# Substitutions in a minibinder designed against a class I SAM-dependent methyltransferase

The target was a class I SAM-dependent methyltransferase from Anaerolineaceae, possibly a single domain of it.

Target sequence: MQEWLKRLKYEWRYLFGQPPWDTGISPPELTEYLASHPAGRALDLGCGTGTNVVTMVKAGWQVIGVDFSRRAISLAREKLTQCGLNAELRVESVTDLNAISPGFDLILDIGCFHQLEMRERERYLHNVQRLLKQGGDLLLYAHYRRSPEEAHGIDETDVERFLSVLRLIRRTEGWERNTRASVWLWFQKDLM

Starting minibinder: MLDVTGFSKEELRKMYRMARIMKAFAEDLKDEAGPGNTKKQKEYEAQIATAEQWMRIVEEALAQ

The predicted pose of the binder on its target:
């Protein structure tokens, strides 16, 4: 953890106890990214009920959220309204994003890619490559398949596919609920 | 009081953006608590005020 962030977290904990962004609604990998970069355009792939859309909008980003579930998008719109916030929310498949204009500084994927079938993963990769601005970032959270018995997840073949068109900035391995291996991957599209 | 000595301007800009996020979370918690929960309202108002003070401290450091 970088020293500037340690300073803020230490002072906050001293004054108020456990900070909500550490235990709470959006993962620290996202909030750290948002603090480290000027606001721009973001796309949330598989945004669900909009928790991370809200976080990004509050950080000053222009956000498009996409989810296949009409109910999830309906709940996300209600959440934005309750917060007095605006974002573009669409009922779309992450494999068919042709109506979305490129030029995103950030694409976020928390648990969406790892549920896709192999043919869908190729279409996803083409969409991400098209939609990212040069120098733009993909933040991806996925379950990591450590055995063939696991139904969902990514493996090194998936990572290698991303590396064919994106550069890896950071990889952080972990566990979800102490039973499921997980990984955060920060990829960046080259400036050329 | 937040001590910002020894941080680069790039680090100070990151500190500013994080303090703004901290403010936003405290504002959300205040709204969720509702106007009738006076204890939580006061607690979250103090968090908002602290985040705003940190933003000012960092802005002053950036202006030097």
């Amino acid at each position: 953890m970088q020293e500037w962030l340690k300073r803020l977290k230490y002072e906050w904990r001293y004054l108020f106890g456990q900070p909500p962004w550490d235990t709470g609604i959006s993962p620290p990998e996202l909030t750290e990214y948002l603090a480290s970069h000027p606001a721009g355009r973001a796309l949330d792939l598989g945004c669900g009920t909009g928790t991370n859309v809200v976080t990004m909008v509050k950080a000053g980003w222009q956000v498009i959220g996409v989810d296949f579930s009409r109910r999830a998008i309906s709940l996300a719109r209600e959440k934005l309204t309750q917060c007095g916030l605006n974002a573009e929310l669409r009922v779309e498949s992450v494999t068919d994003l042709n109506a979305i204009s490129p030029g995103f500084d950030l694409i976020l994927d928390i648990g969406c890619f790892h549920q896709l079938e192999m043919r869908e993963r190729e279409r996803y990769l083409h969409n991400v490559q098209r939609l990212l601005k040069q120098g733009g970032d993909l933040l991806l959270y996925a379950h990591y398949r450590r055995s063939p018995e696991e139904a969902h997840g990514i493996d090194e073949t998936d990572v290698e596919r991303f590396l064919s068109v994106l550069r890896l900035i950071r990889r952080t391995e972990g566990w979800e609920r102490n039973t499921r291996a997980s990984v955060w991957l920060w990829f960046q599209k080259d400036l050329m | 009081m937040l001590d910002v000595t020894g941080f680069s301007k790039e680090e100070l800009r990151k500190m500013y953006r994080m303090a703004r996020i901290m403010k936003a979370f405290a504002e959300d918690l205040k709204d969720e608590a509702g106007p009738g929960n006076t204890k939580k309202q006061k607690e979250y108002e103090a968090q908002i005020a602290t985040a705003e003070q940190w933003m000012r401290i960092v802005e002053e450091a950036l202006a030097q």

All structures and outcomes below reflect how a predictive model saw the interface, and none was measured in a laboratory.

## Contacts along the target's N-terminal helix

The first design carried E11->R in the binder's first helix and gave a predicted loss against the template, meaning the best design so far, here the starting sequence. The glutamate had rested against target W4, whereas the arginine variant could not be placed reliably. Reversing the charge near a target helix bearing R7 may have been unfavorable. The template was kept, as it was whenever a design failed to improve on it.

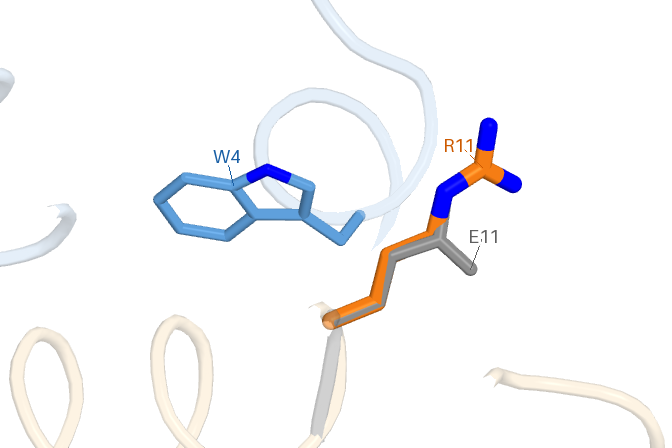
E11->R is shown by target W4 with the variant laid onto the template's pose, the old side chain in gray, the new one in orange and target residues in blue. The close-ups each come from a single predicted structure, whose polar contacts are dashed; the discussion ignores those that don't recur across predictions.

Q47->E, in the binder's second helix, was disfavored by the calculation. The glutamine had lain against target W12 and F16, and with glutamate the model settled on no clear arrangement. The two side chains are nearly identical in shape, so the likely cost was a negative charge held against aromatic rings that cannot replace its water.

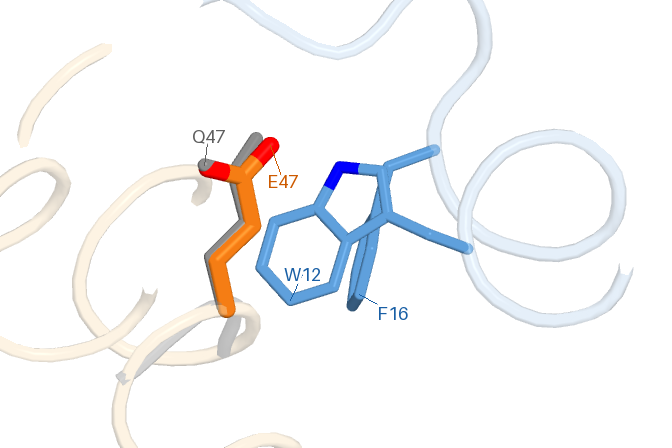
Q47->E is overlaid on the template's pose beside target W12 and F16.

With M18->L in the first helix, the modelled interaction got weaker. The methionine had reached between two target helices, touching W4, L5 and L8 on one and A35 on the other. Leucine is also hydrophobic, yet the position of this variant was uncertain. Its shorter, branched side chain may have been unable to follow the path of the flexible methionine.

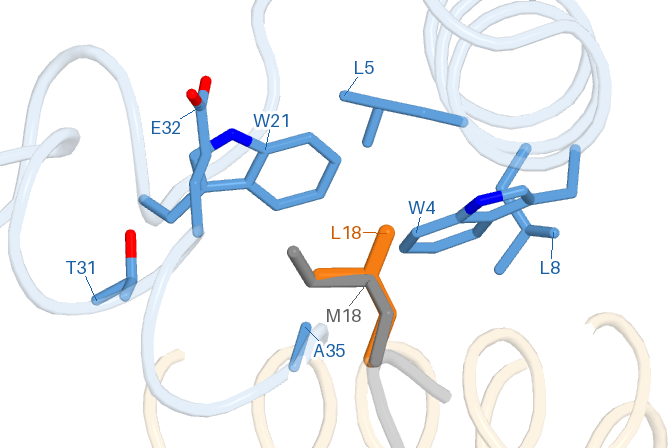
M18->L is shown among target W4, L5, L8, W21, T31, E32 and A35.

The design with D3->R, in the binder's N-terminal loop, was less likely to bind, by the model. D3 had formed a backbone hydrogen bond with target R7, and no dependable complex emerged after the substitution. Such a bond need not depend on the side chain, but a new arginine could have repelled R7 or changed the shape of the loop.

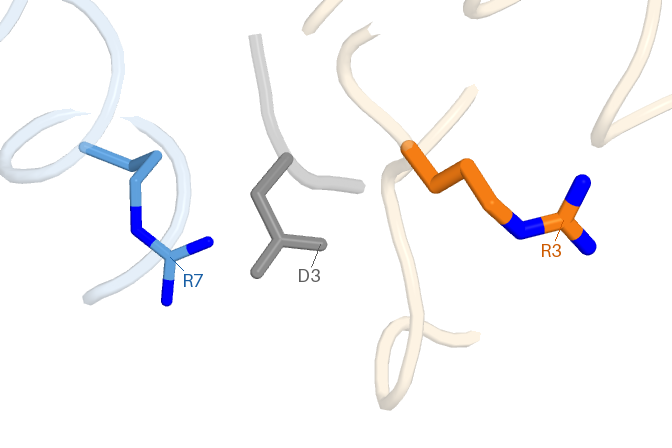
D3->R appears next to target R7, with the variant superimposed on the template's pose.

In the same loop, F7->E brought a predicted loss. The phenylalanine had covered target E3, W4 and R7, while the glutamate variant lacked a well-defined binding mode. Glutamate could in principle pair with R7, but it removed a broad nonpolar surface and brought a like charge toward E3, which probably mattered more.

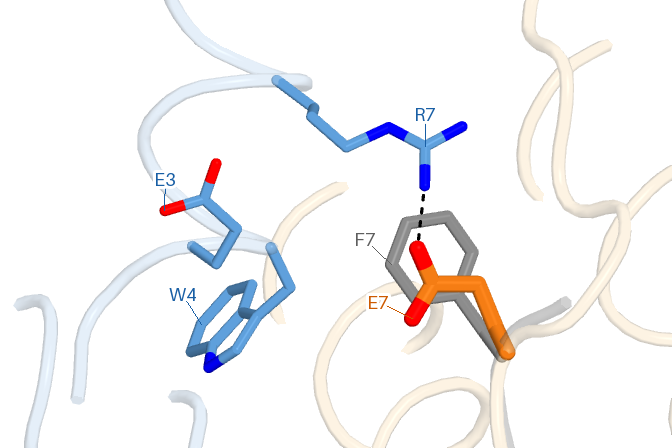
F7->E is shown with target E3, W4 and R7.

## The binder's first helix

F25->H, toward the far end of the first helix, weakened the modelled interaction. The phenylalanine had been seated against target P20, W21 and T31, and the model could not dock the histidine variant with confidence. Histidine keeps a flat ring but adds nitrogens that need hydrogen-bond partners, which this largely nonpolar patch may not have offered.

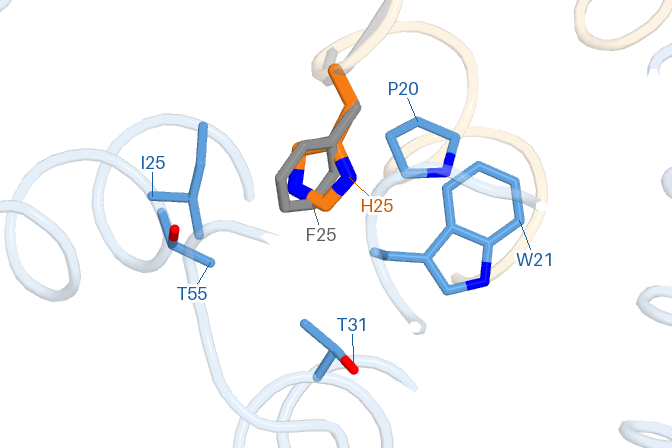
F25->H is laid onto the template's pose near target P20, W21, I25, T31 and T55.

The calculation also disfavored E11->Q. Glutamine could have presented much the same surface to target W4 as glutamate did, yet the binder's placement again became doubtful. As both a neutral and a positive replacement had fared worse, the negative charge itself seemed useful, although the contact with W4 alone did not explain why.

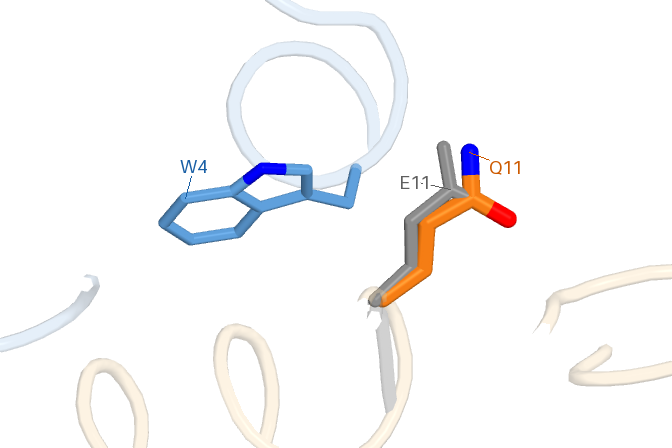
E11->Q is shown beside target W4 after superposition on the template's pose.

## The binder's second helix and target F16

A46->R left the predicted interaction essentially unchanged. The alanine had only grazed target F16, and the much longer arginine did the same. This position apparently lay at the rim of the interface, where a large charged side chain could extend into solvent at little cost or benefit. The substitution was not retained.

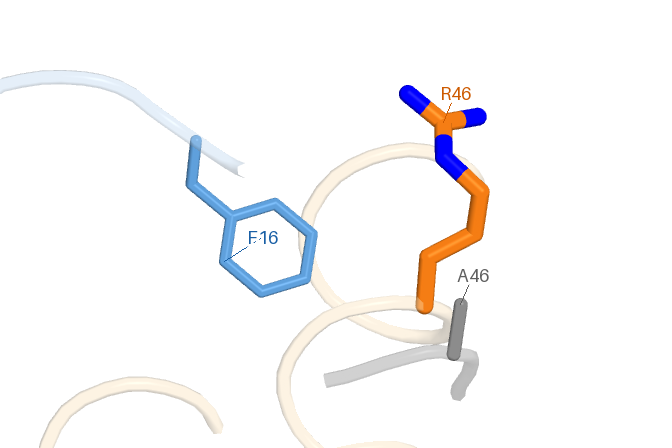
A46->R is shown alongside target F16.

One helical turn further on, T50->G made the design less likely to bind, by the model. The threonine had leaned on target F16, and the glycine variant had no trustworthy pose. Glycine leaves no side chain for packing and tends to destabilize helices, so either effect could have contributed.

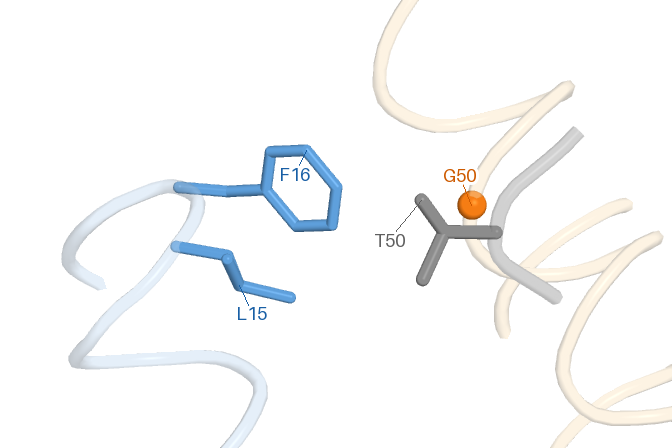
T50->G is shown with target L15 and F16.

At the same position, T50->V produced a predicted gain. Valine kept the contact with target F16 and also engaged W12 and L15. It has the shape of threonine with a methyl group in place of the hydroxyl, which presumably suited this hydrophobic end of the target helix. Together with the glycine result, this suggested that the site rewarded nonpolar bulk. The valine design became the template.

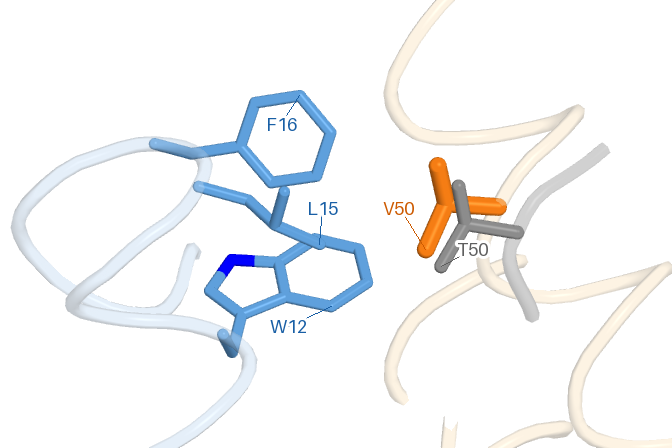
T50->V is shown against target W12, L15 and F16.

## The binder's N-terminal loop and the middle of its first helix

F7->Y, back in the N-terminal loop, was disfavored by the calculation. Tyrosine preserved the ring that had lain over target E3, W4 and R7, but the model was unsure where this variant belonged. The added hydroxyl may have been crowded or left without a partner. Both replacements tried here had made the position more polar, and both had fared worse than phenylalanine.

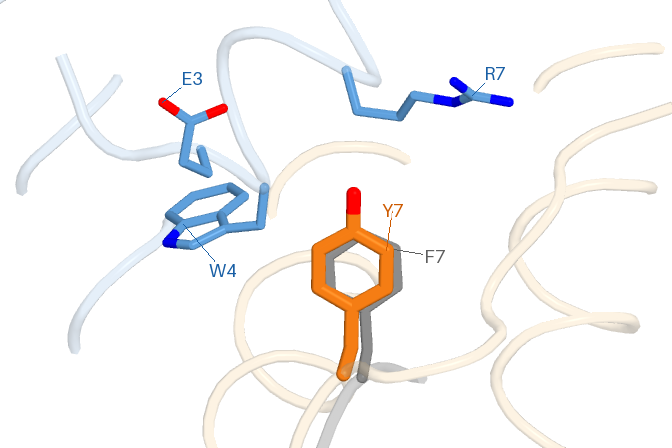
F7->Y is shown near target E3, W4 and R7.

The substitution I21->V, midway along the first helix, caused a large predicted loss. In the template, the isoleucine was nestled among target T31, L34, A35 and A59, spanning two helices. With valine, no convincing complex was found. Valine is only one carbon smaller, so the size of the effect suggested a closely fitted site that needed the full reach of isoleucine.

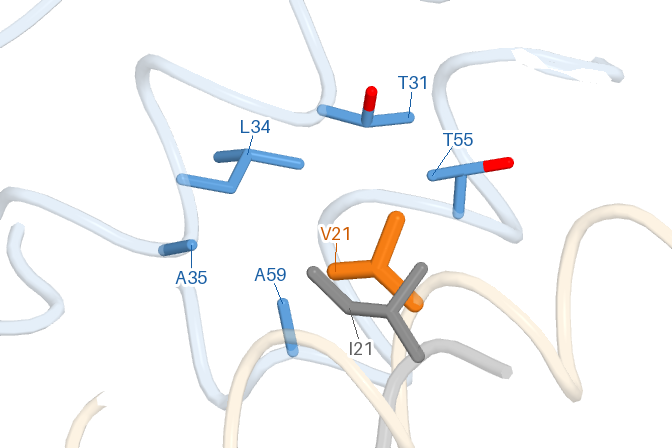
I21->V is shown among target T31, L34, A35, T55 and A59.

With M22->F at the next position, the modelled interaction grew stronger. The methionine had touched target L8, W12 and W21, and phenylalanine retained these contacts while extending to P20. Aromatic rings pack well against tryptophan and proline, and the broader side chain probably filled this hollow more completely. Although binder I21 lost its contact with target A59, the design was favored overall, and F22 joined V50 in the template.

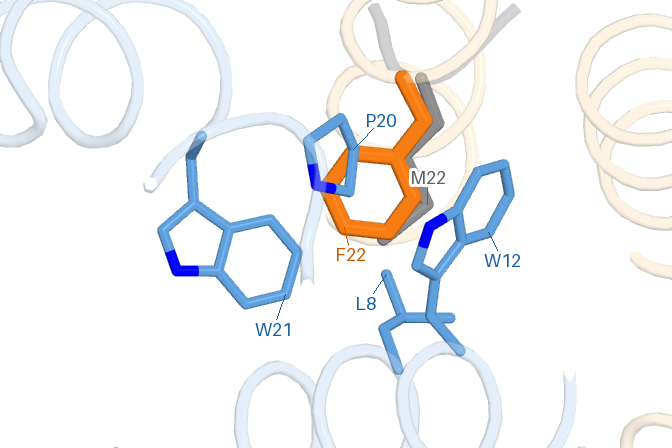
M22->F is shown with target L8, W12, P20 and W21.

## The first helix against target residues 20 to 59

D28->Q, near the end of the first helix, yielded a design more likely to bind, by the model. The aspartate had formed a salt bridge with target K58, whereas glutamine lay against target I25 instead. Elsewhere, binder R17 lost its hydrogen bond to the backbone of target H37. The contacts explained the gain only in part, but exposed salt bridges often contribute little, and a longer, neutral side chain may have been easier to accommodate beside an isoleucine. Q28 was carried forward.

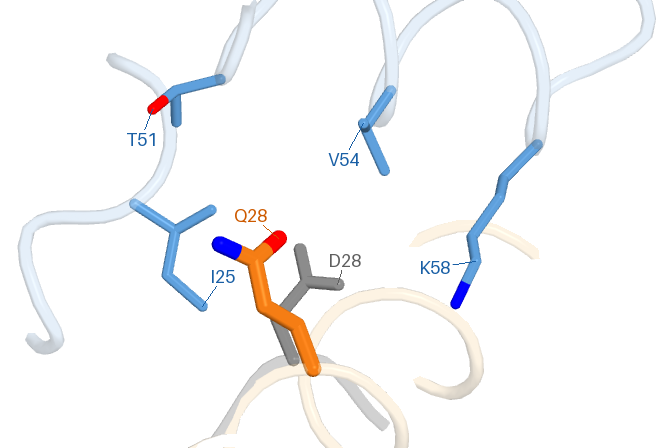
D28->Q is shown near target I25, T51, V54 and K58.

The calculation favored F25->I in the same helix. By this stage the phenylalanine had been touching target P20, W21, I25, S26, T31 and T55, while the isoleucine had a narrower footprint on target T23 and I25. Around it, binder Q28 gained a contact with target V54 and a hydrogen bond to T55, and binder R17 recovered its bond to the H37 backbone. Binder L2 and V50 lost their contacts with target E11 and W12, respectively.

The smaller side chain may have let the helix settle into a better position. Given the earlier histidine result, the site appeared to need hydrophobic character more than a ring. This design became the new template.

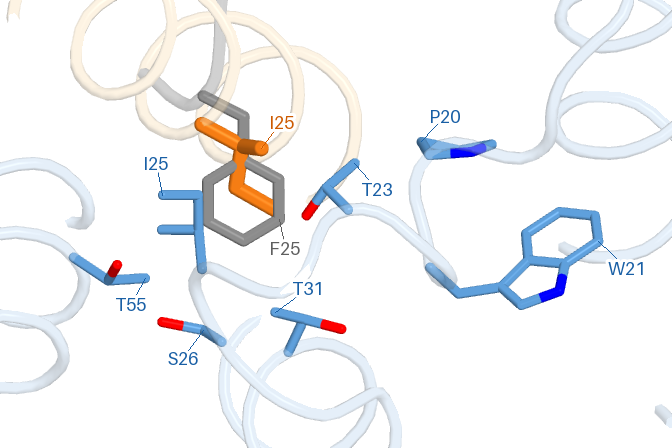
F25->I is shown with target P20, W21, T23, I25, S26, T31 and T55.

M18->H made the modelled interaction far weaker. Histidine still touched target W4, L5, L8 and A35, and lost only the contact that methionine had been making with E32. So small a difference did not account for the outcome, and burial of a polar ring among nonpolar residues was a more plausible cause. Like leucine, histidine also lacks the slender, flexible chain that this site seemed to require.

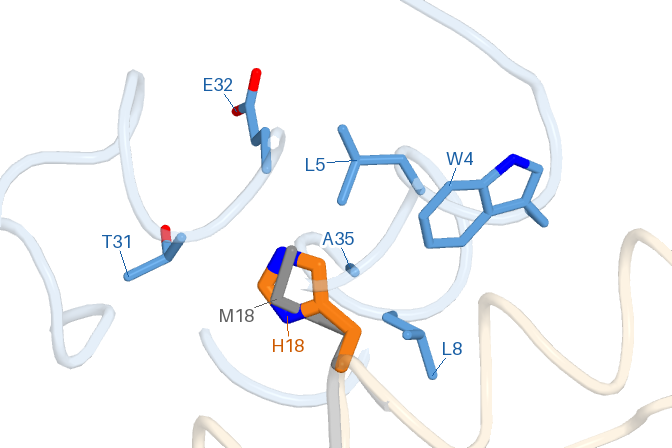
M18->H is shown among target W4, L5, L8, T31, E32 and A35.

E27->D, also in the first helix, was neutral in the calculation. The glutamate had formed a salt bridge with target K58, and the shorter aspartate preserved it. The flexible lysine could presumably adjust to either length, and the template kept E27.

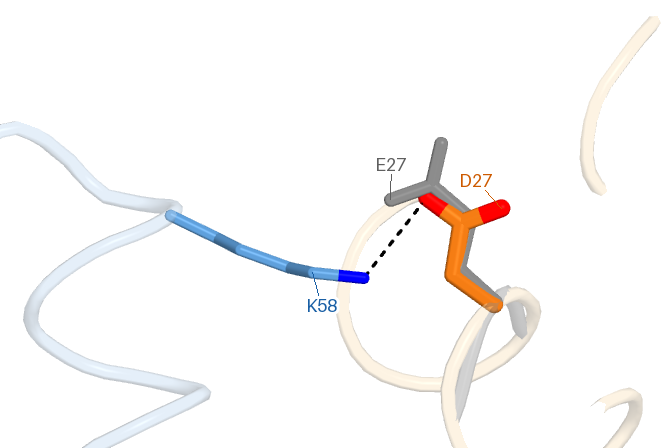
E27->D is shown beside target K58.

## What the target asks of a binder

The best design carried M22->F/F25->I/D28->Q/T50->V. By the model, it was far more likely to bind than the starting sequence, and its interface was predicted with confidence.

Best design: MLDVTGFSKEELRKMYRMARIFKAIAEQLKDEAGPGNTKKQKEYEAQIAVAEQWMRIVEEALAQ

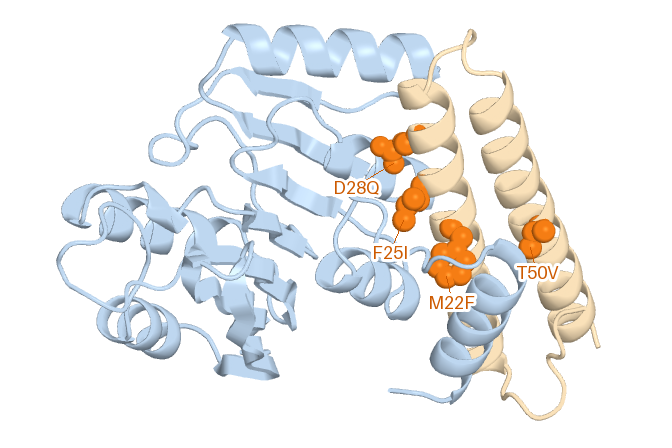
The whole final complex is shown with the target in pale blue, the binder in pale orange and the side chains that differ from the start as orange spheres.

The predictions favored a closely fitted hydrophobic stripe along the binder's first helix. It called for a flexible methionine at 18 between target W4, L5, L8 and A35, an isoleucine at 21 against T31, L34 and A35, a phenylalanine at 22 against W12 and P20, and a compact isoleucine at 25 beside T23 and I25. The target's N-terminal helix was best covered by binder F7 at one end and by a neutral Q47 and nonpolar V50 at the other. Binder M15 and W54 also lay on this helix but were never varied.

At the edges, the calculation preferred acidic residues at binder positions 3 and 11, and a glutamine at 28 that could reach target T55. Either acid served at 27 opposite target K58, and position 46 tolerated arginine. The changes to avoid, according to the predictions, were shortening I21, replacing M18 with a branched or ring-shaped side chain, stripping the side chain from position 50, adding polarity or charge at 7, 25 or 47, and removing or reversing the negative charge near the start of the target's N-terminal helix.